# Nanobody variants against an Acinetobacter colicin immunity protein

Target, a colicin immunity protein from Acinetobacter: MLRNIDKIVLDKLYFILENEIFDYRIVAKEAYLIRLDMDYLELSEDLQNLIDELIGMDTGEEGEFSLTKDEIIAKINSIENLR

Starting nanobody (VHH): QVQLVESGGGLVQPGGSLRLSCAASGFSDPNIIVFWMGWFRQAPGQGLEAVAAIFISTGRLYYADSVKGRFTISRDNSKNTLYLQMNSLRAEDTAVYYCAAAVVDFGLGGELLPYWGQGTLVTVSS

Computed backbone of the complex, before any changes:
Amino acid sequence: MLRNIDKIVLDKLYFILENEIFDYRIVAKEAYLIRLDMDYLELSEDLQNLIDELIGMDTGEEGEFSLTKDEIIAKINSIENLR
Amino acid sequence: QVQLVESGGGLVQPGGSLRLSCAASGFSDPNIIVFWMGWFRQAPGQGLEAVAAIFISTGRLYYADSVKGRFTISRDNSKNTLYLQMNSLRAEDTAVYYCAAAVVDFGLGGELLPYWGQGTLVTVSS
């Protein structure tokens, strides 16, 4: 079962993904802010791993390290569906 | 301080194999967070190309299409050492190969930056 802090972070990720044209650089920046501004160590291990993976998307020059929007949504859904 | 040192480059004939190593130091510093480690290459007169990478938190692997099935990236979790096993080498694999890591160093302002080794030359020629 997800904790309230996990749900808050997942809702933030959904909000970022809904807003506009998908931009992996924006997603990576927002994931970095989540890691700094939230109690990252209290999140579930699966969510911690996703956050760190999203942060790493922005250090390739041509987006070669990016997940697609659909892949990220699938990972989020997988984490939520472990209720 | 993060440092990356490559080794294992050299001259090999087409169809041959080489194994590159990258020794990383400074990763045990609590201010350092590493998100991926990888290999890049630059052939003469060409731009820099990402070859392979491994994401530290999930183990997800990236390979360039040109190397899939021939190259294998791996990491020794006990030594902070990254490897690239290169099989079935071709002339077009000739390049300087760089080890890289995506790192945040909170002691230096917290920007996410790639760190690079000095490179190791791989020449594939008959």
């Amino acid at each position: 079962m997800l904790r309230n802090i996990d749900k808050i972070v997942l809702d933030k990720l959904y909000f970022i993904l809904e807003n506009e044209i998908f931009d992996y650089r924006i997603v990576a920046k927002e994931a970095y802010l989540i890691r700094l501004d939230m109690d990252y160590l209290e999140l579930s291990e699966d969510l911690q791993n996703l956050i760190d993976e999203l942060i790493g998307m922005d250090t390739g020059e041509e987006g070669e390290f990016s997940l697609t929007k659909d892949e990220i949504i699938a990972k989020i859904n997988s984490i939520e569906n472990l209720r | 301080q993060v440092q990356l040192v490559e080794s294992g480059g050299g001259l090999v004939q087409p169809g041959g194999s080489l194994r590159l190593s990258c020794a990383a130091s400074g990763f045990s510093d609590p201010n350092i967070i590493v998100f991926w480690m990888g290999w890049f290459r630059q052939a003469p007169g060409q731009g820099l190309e990402a070859v392979a990478a491994i994401f530290i938190s999930t183990g997800r692997l990236y390979y360039a299409d040109s190397v899939k099935g021939r190259f294998t990236i791996s990491r020794d979790n006990s030594k902070n050492t990254l490897y690239l096993q290169m099989n079935s080498l071709r002339a077009e694999d000739t390049a300087v190969y760089y080890c890289a890591a995506a790192v945040v160093d909170f002691g230096l302002g917290g920007e996410l930056l790639p760190y690079w080794g000095q490179g190791t030359l791989v020449t594939v020629s008959s």

The site on the target includes helical residues Y32, R35 and L36, a helical stretch from N49 to M57 that carries the acidic D52 and E53, and loop residues T59 and E64 to L67. Numbering is sequential along each chain, and all changes are in the binder.

Structures and outcomes alike are computed, not measured: each effect comes from comparing how predicted interfaces score.

## Round 1: I33→V + W36→I

In CDR1, I33 rests against target R35, while W36 contacts target G56, T59 and F65 and hydrogen-bonds to T59 and the G56 backbone. Predicted affinity is much higher than for the start, and this variant becomes the working design.

I36 keeps the packing without the hydrogen bonds, and V33 only grazes target R35. These contacts do not explain the gain.

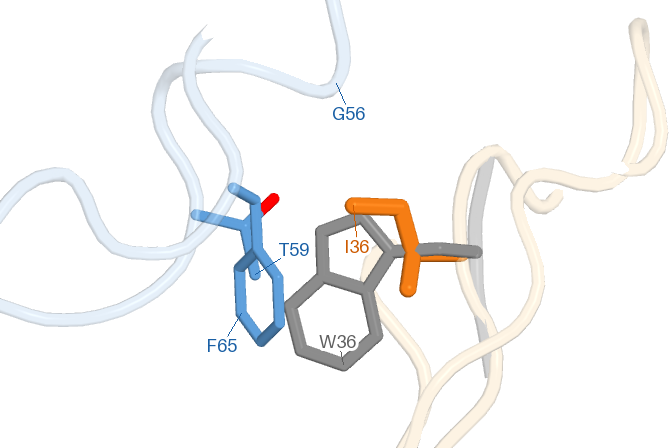
W36→I beside target G56, T59 and F65, with the old side chain gray, the new one orange and target residues blue. Dashes in these pictures mark polar contacts in a single prediction; the text counts only contacts that most of the models share.

## Round 2: S57→I + R60→K + Y62→Q

In CDR2, S57 hydrogen-bonds to the target backbone at N49 and E53. R60 forms a salt bridge with target E53 and bonds to the F65 backbone, and Y62 lies against target E64 and F65. The combination is expected to hurt badly.

No reliable binding arrangement emerges. Lysine keeps the charge but may be unable to link both partners as arginine's broader tip does.

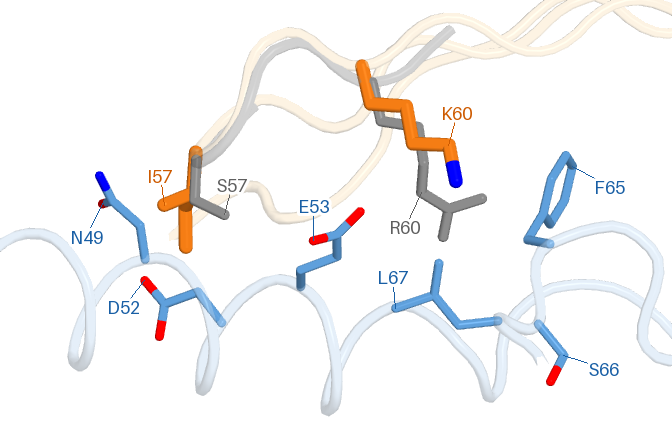
R60→K and S57→I, overlaid on the earlier design's pose, with target N49, E53, F65 and L67.

## Round 3: T58→S + V104→L + F106→Y

T58 in CDR2 touches target N49 and hydrogen-bonds to E53. In CDR3, V104 meets target Y32, and F106 covers target Y32, R35 and L36. The variant scores far below the working design.

S58 hardly reaches target E53, L104 still meets Y32, and Y106 trades its packing for a hydrogen bond to R35. The new bond probably cannot repay the contact lost in both loops.

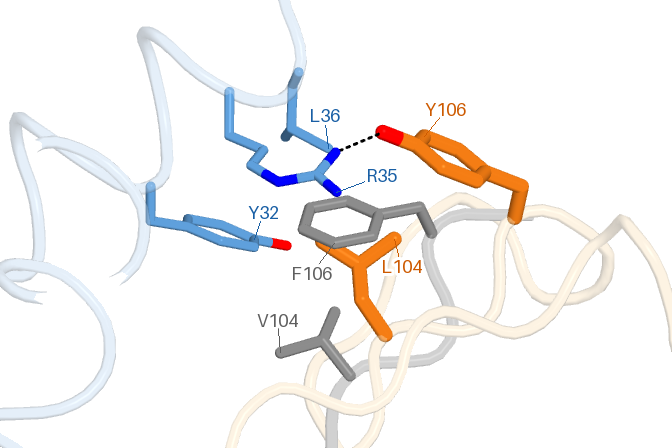
F106→Y and V104→L with target Y32, R35 and L36.

## Round 4: I36→W + T58→S + F106→Y

I36 sits against target G56, T59 and F65, T58 bonds to target E53, and F106 covers the patch around target R35. The predicted effect is strongly negative.

The binder cannot be placed with confidence. T58→S and F106→Y recur from round 3, which casts suspicion on them without separating the two.

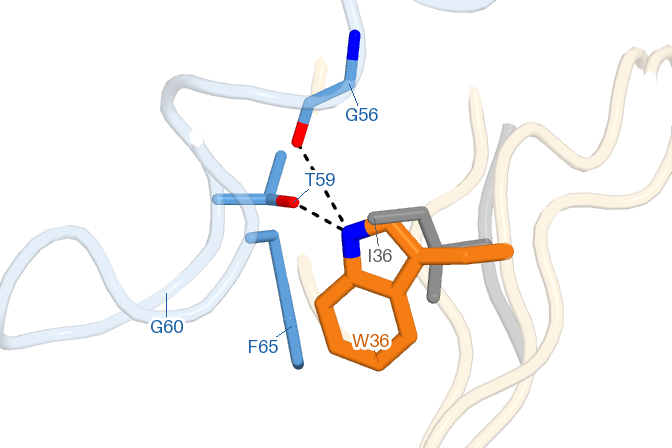
I36→W with target G56, T59, G60 and F65.

## Round 5: F35→Q + F55→Y

F35 in CDR1 lies on target D52 and I55, and F55 in CDR2 on target E53, G56 and F65. This pair is predicted to be very harmful.

The modelled complex is too uncertain to read. Both changes add polar groups at packed positions, where shedding water may be costly.

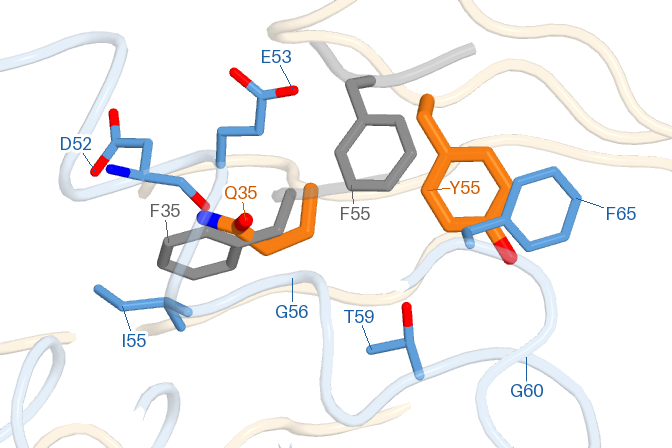
F55→Y and F35→Q with target D52, E53, I55, G56 and F65.

## Round 6: S57→G + V104→I

S57 bonds to the target backbone at N49 and E53, and V104 touches target Y32. Predicted affinity is lower.

I104 keeps the contact with target Y32, whereas G57 loses the hydrogen bonds and only brushes N49. The missing serine is the likelier cause.

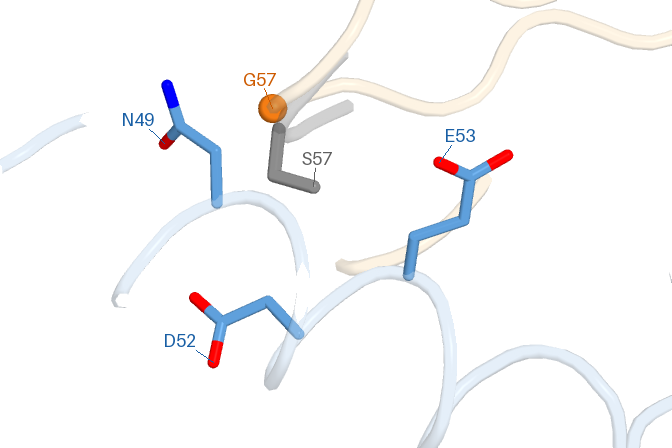
S57→G with target N49, D52 and E53.

## Round 7: I36→M + S57→Q

Longer, flexible side chains replace I36, which contacts target G56, T59 and F65, and S57, which bonds to the target backbone. The result scores far below the working design.

There is no dependable model of the contacts. Glutamine may be too long for a position so close to the target helix.

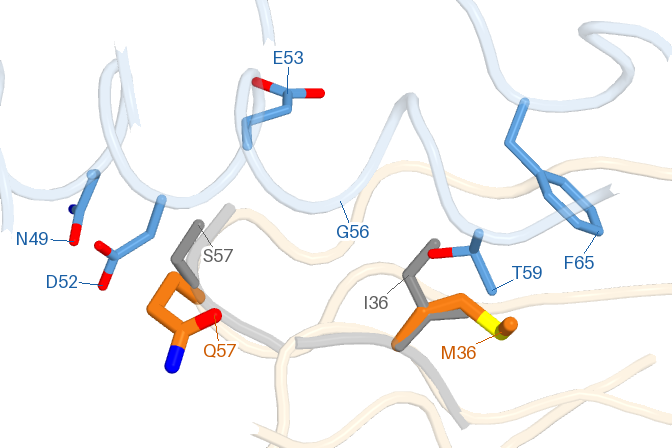
S57→Q and I36→M with target N49, E53, G56, T59 and F65.

## Round 8: F35→L + I36→W + V104→I

F35 contacts target D52 and I55, I36 contacts target G56, T59 and F65, and V104 meets target Y32. Together the changes are expected to help greatly, and all enter the working design.

L35 keeps the same partners, W36 regains its hydrogen bond to target T59, and I104 now skims target R35 and I55. Large gains have accompanied both removing and restoring W36, so its value may depend on its neighbours, such as the smaller L35.

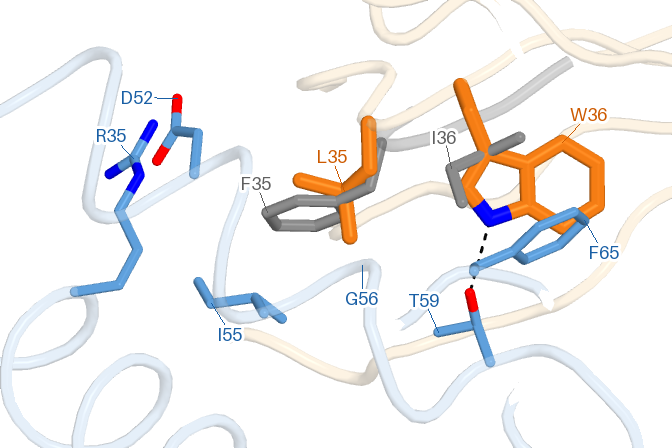
I36→W and F35→L with target D52, I55, G56, T59 and F65.

## Round 9: A102→L + I104→M

In CDR3, A102 rests on target T59, and I104 lightly touches target R35 and I55. Predicted affinity is about unchanged, so the working design stays.

M104 settles against target Y32 and R35, but L102 only grazes G56 and T59. Binder F106 also leaves target L36, so gains and losses may cancel.

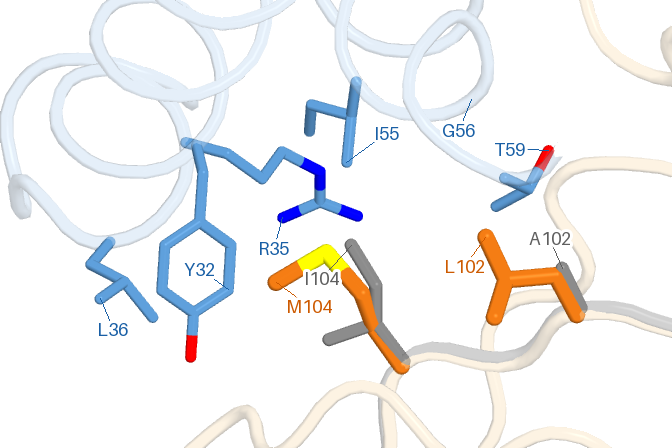
I104→M and A102→L with target Y32, R35, L36, I55, G56 and T59.

## Round 10: F55→M + S57→Y + T58→N

F55 lies against target G56 and F65, while S57 and T58 hydrogen-bond to the target's N49 backbone and E53, respectively. The set is predicted to be very harmful.

No trustworthy pose results. Tyrosine could crowd the target helix, though either accompanying change may also disturb CDR2.

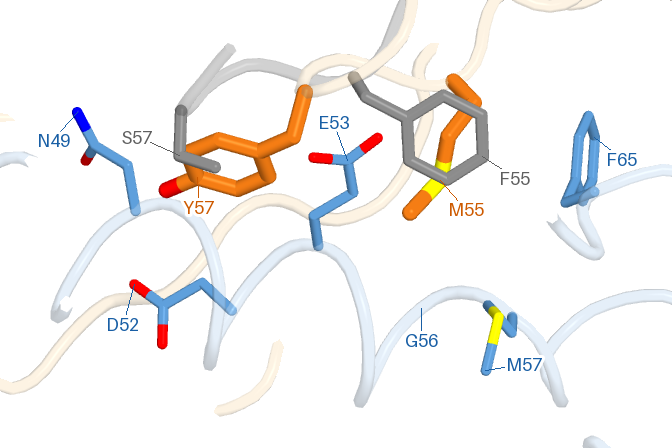
F55→M and S57→Y with target N49, E53, G56 and F65.

## Round 11: S57→G + R60→L + L112→I

S57 bonds to the target N49 backbone, R60 engages target E53, F65 and L67, and L112 in CDR3 touches target T59. The predicted effect is large and negative.

G57 bonds to target N49 through its own backbone, and I112 makes only faint contact. L60 still touches target E53 but offers neither the salt bridge nor the bond to F65, plausibly the main cost.

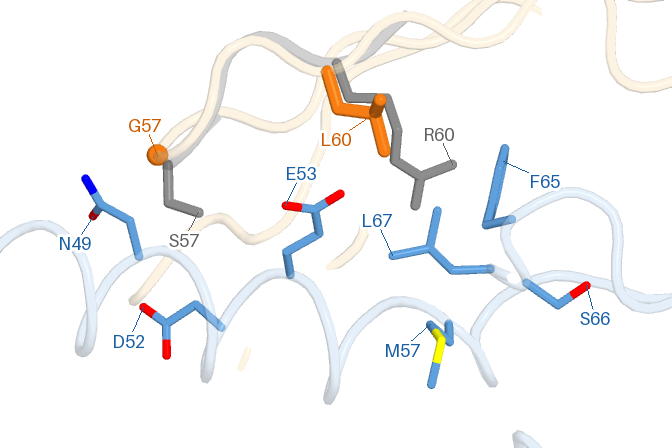
R60→L and S57→G with target N49, E53, F65 and L67.

## Round 12: S57→Y + T58→R + I104→F

S57 and T58 hold target N49 and E53, and I104 skims target R35 and I55. With larger residues at these positions, predicted affinity is far lower.

The binder's placement is uncertain. Arginine might seem suited to this acidic helix, but the added bulk in CDR2 may outweigh any attraction.

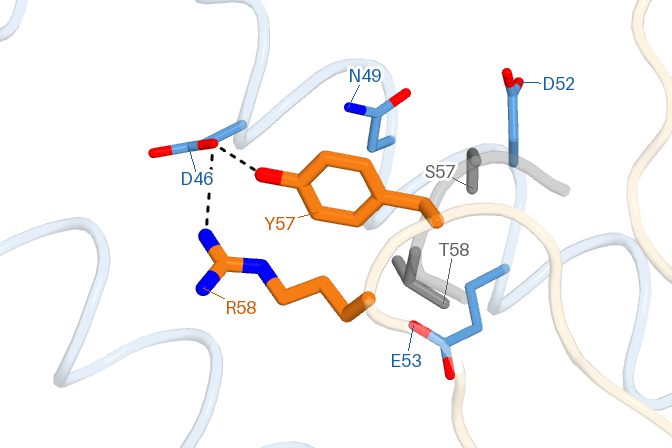
S57→Y and T58→R with target D46, N49, D52 and E53.

## Round 13: W36→I + A53→F + Y62→D

W36 and the CDR2 residues A53 and Y62 all contact target F65. W36 also bonds to target T59, and Y62 touches E64. These changes are expected to hurt severely.

The prediction gives no reliable contacts. Phenylalanine may take space that target F65 needs, and aspartate may repel target E64.

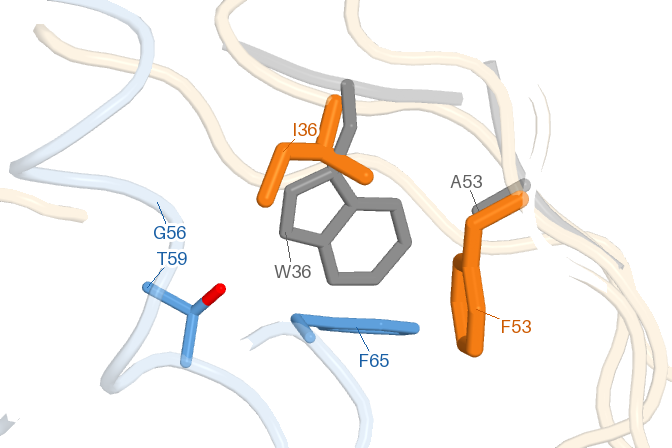
W36→I and A53→F, overlaid on the earlier design's pose, with target G56, T59 and F65.

## Round 14: W36→Y + R60→W + G110→F

W36 bonds to target T59, R60 pairs with target E53, and the backbone of G110 in CDR3 bonds to target Y32. This variant scores far below the working design.

It has no well-defined pose. Tryptophan cannot form the salt bridge, and a ring in place of glycine may distort CDR3.

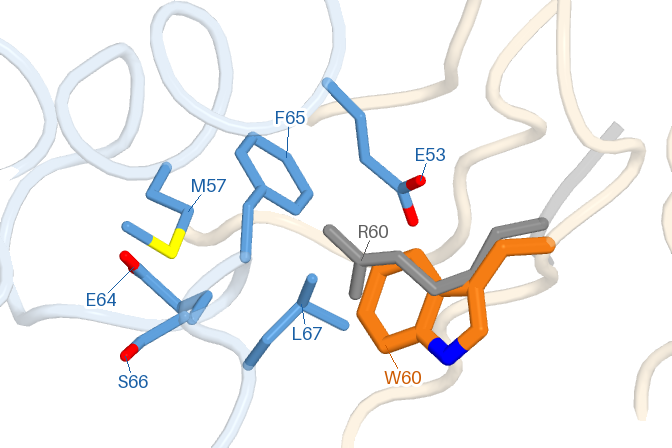
R60→W with target E53, M57, E64, F65, S66 and L67.

## Round 15: A53→V + A102→L + I104→M

A53 touches target F65, A102 touches target T59, and I104 just reaches target R35 and I55. The combination is predicted to be helpful and becomes the working design.

V53 and L102 keep those partners, M104 spreads across target Y32, R35 and L36, and binder Y62 gains a hydrogen bond to target E64. Only A53→V distinguishes this variant from the neutral round 9, so it earns the credit in this background. Valine probably fits more snugly against target F65.

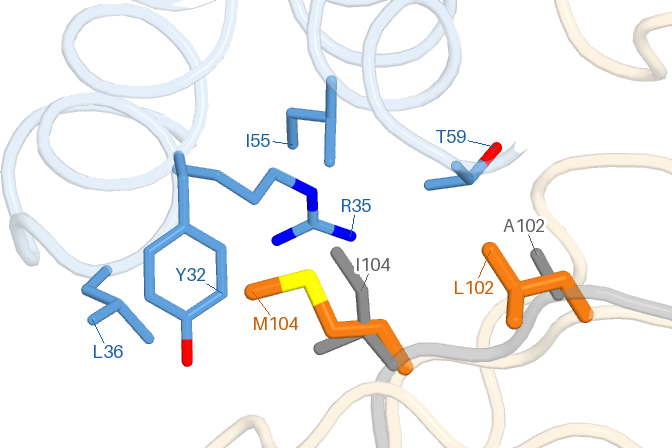
I104→M and A102→L with target Y32, R35, L36, I55 and T59.

## Round 16: V33→W + S57→I

V33 has only glancing contact with target R35 and D52, and S57 bonds to the target N49 backbone. Predicted affinity is much lower.

The complex cannot be modelled confidently. As in round 2, isoleucine removes the serine hydroxyl, though the bulky tryptophan could also be responsible.

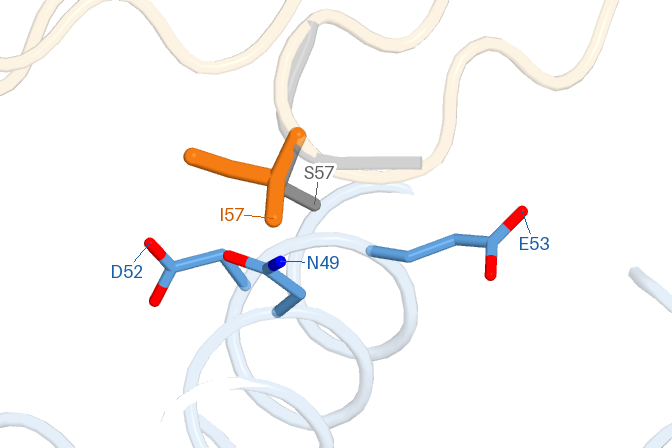
S57→I, overlaid on the earlier design's pose, with target N49, D52 and E53.

## Round 17: T58→V + M104→F + G109→R

T58 hydrogen-bonds to target E53, M104 covers target Y32, R35 and L36, and G109 in CDR3 brushes target Y32 and L36. The predicted effect is negative.

V58 preserves the packing but lacks the hydroxyl for that bond. F104 exchanges target L36 for I55, which binder L112 no longer contacts, and R109 scarcely reaches the target. The lost bond is one plausible cause.

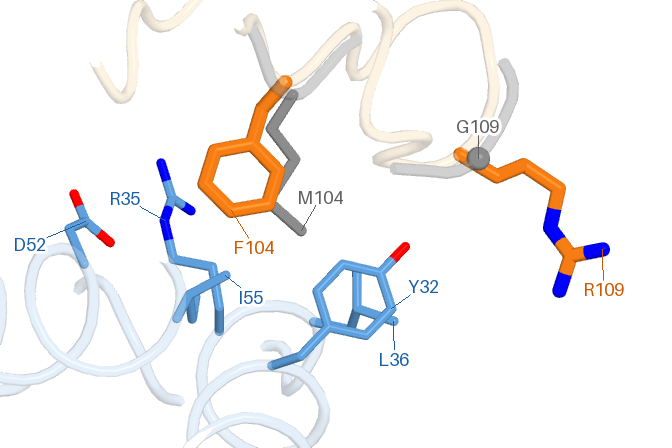
M104→F and G109→R with target Y32, R35, L36, D52 and I55.

## Round 18: V33→I + L35→H + Y62→I

V33 grazes target R35 and D52, L35 lies on target D52 and I55, and Y62 bonds to target E64 while contacting F65. The changes are predicted to be very harmful.

No convincing pose is found. Isoleucine supplies neither tyrosine's ring nor its hydroxyl, and histidine may be too polar beside target I55.

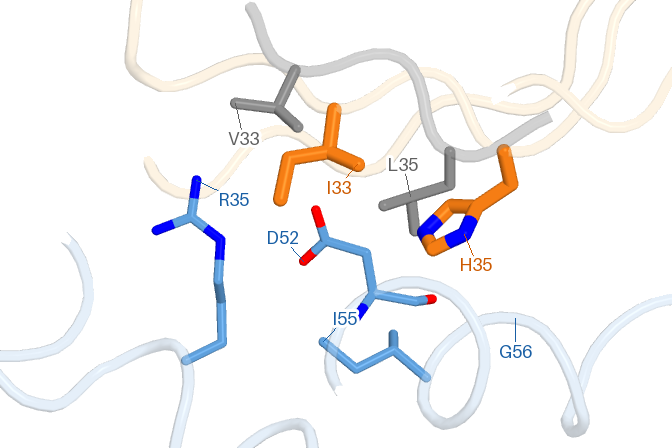
L35→H and V33→I with target R35, D52, I55 and G56.

## The final design

The best design overall comes from round 15 and has far higher predicted affinity than the start. Its net changes are I33→V + F35→L + A53→V + A102→L + V104→M, and its interface is modelled with confidence.

Final sequence: QVQLVESGGGLVQPGGSLRLSCAASGFSDPNIVVLWMGWFRQAPGQGLEAVAVIFISTGRLYYADSVKGRFTISRDNSKNTLYLQMNSLRAEDTAVYYCAALVMDFGLGGELLPYWGQGTLVTVSS

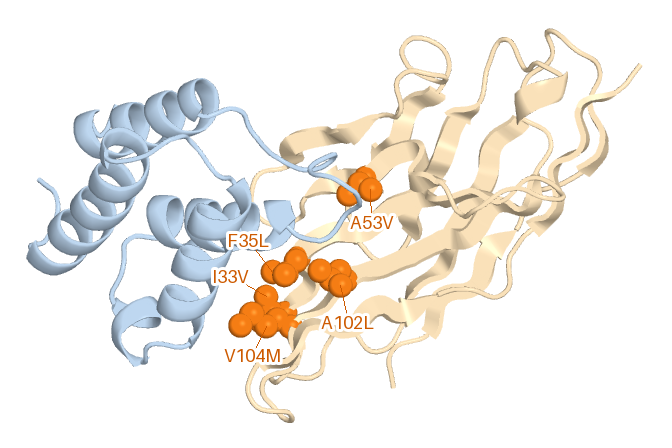
The whole final complex, with the target pale blue, the binder pale orange and side chains that differ from the start as orange spheres.

## What this target wants from a binder

Along the target's acidic helix, the predictions favor precise polar contacts from CDR2: the small S57 at the target N49 backbone, the T58 hydroxyl at target E53, and R60 linking target E53 to the F65 backbone. Every variant altering these residues scores lower, although none is changed alone.

Around target F65, they favor aromatic and hydrophobic packing from binder W36, V53, F55 and Y62. Valine at 53 has the most direct support, and isoleucine can serve at 36 in some backgrounds. Elsewhere they favor medium-sized nonpolar residues: L35 on target D52 and I55, and M104, with F106 and L112, around target Y32 and R35. Binder G110 adds a backbone hydrogen bond there.

The predictions disfavor combinations that put bulk at binder positions 33, 57, 58 or 110, an aromatic ring at 53, or more polar groups at 35, 55 or 106, and those that replace R60 or Y62.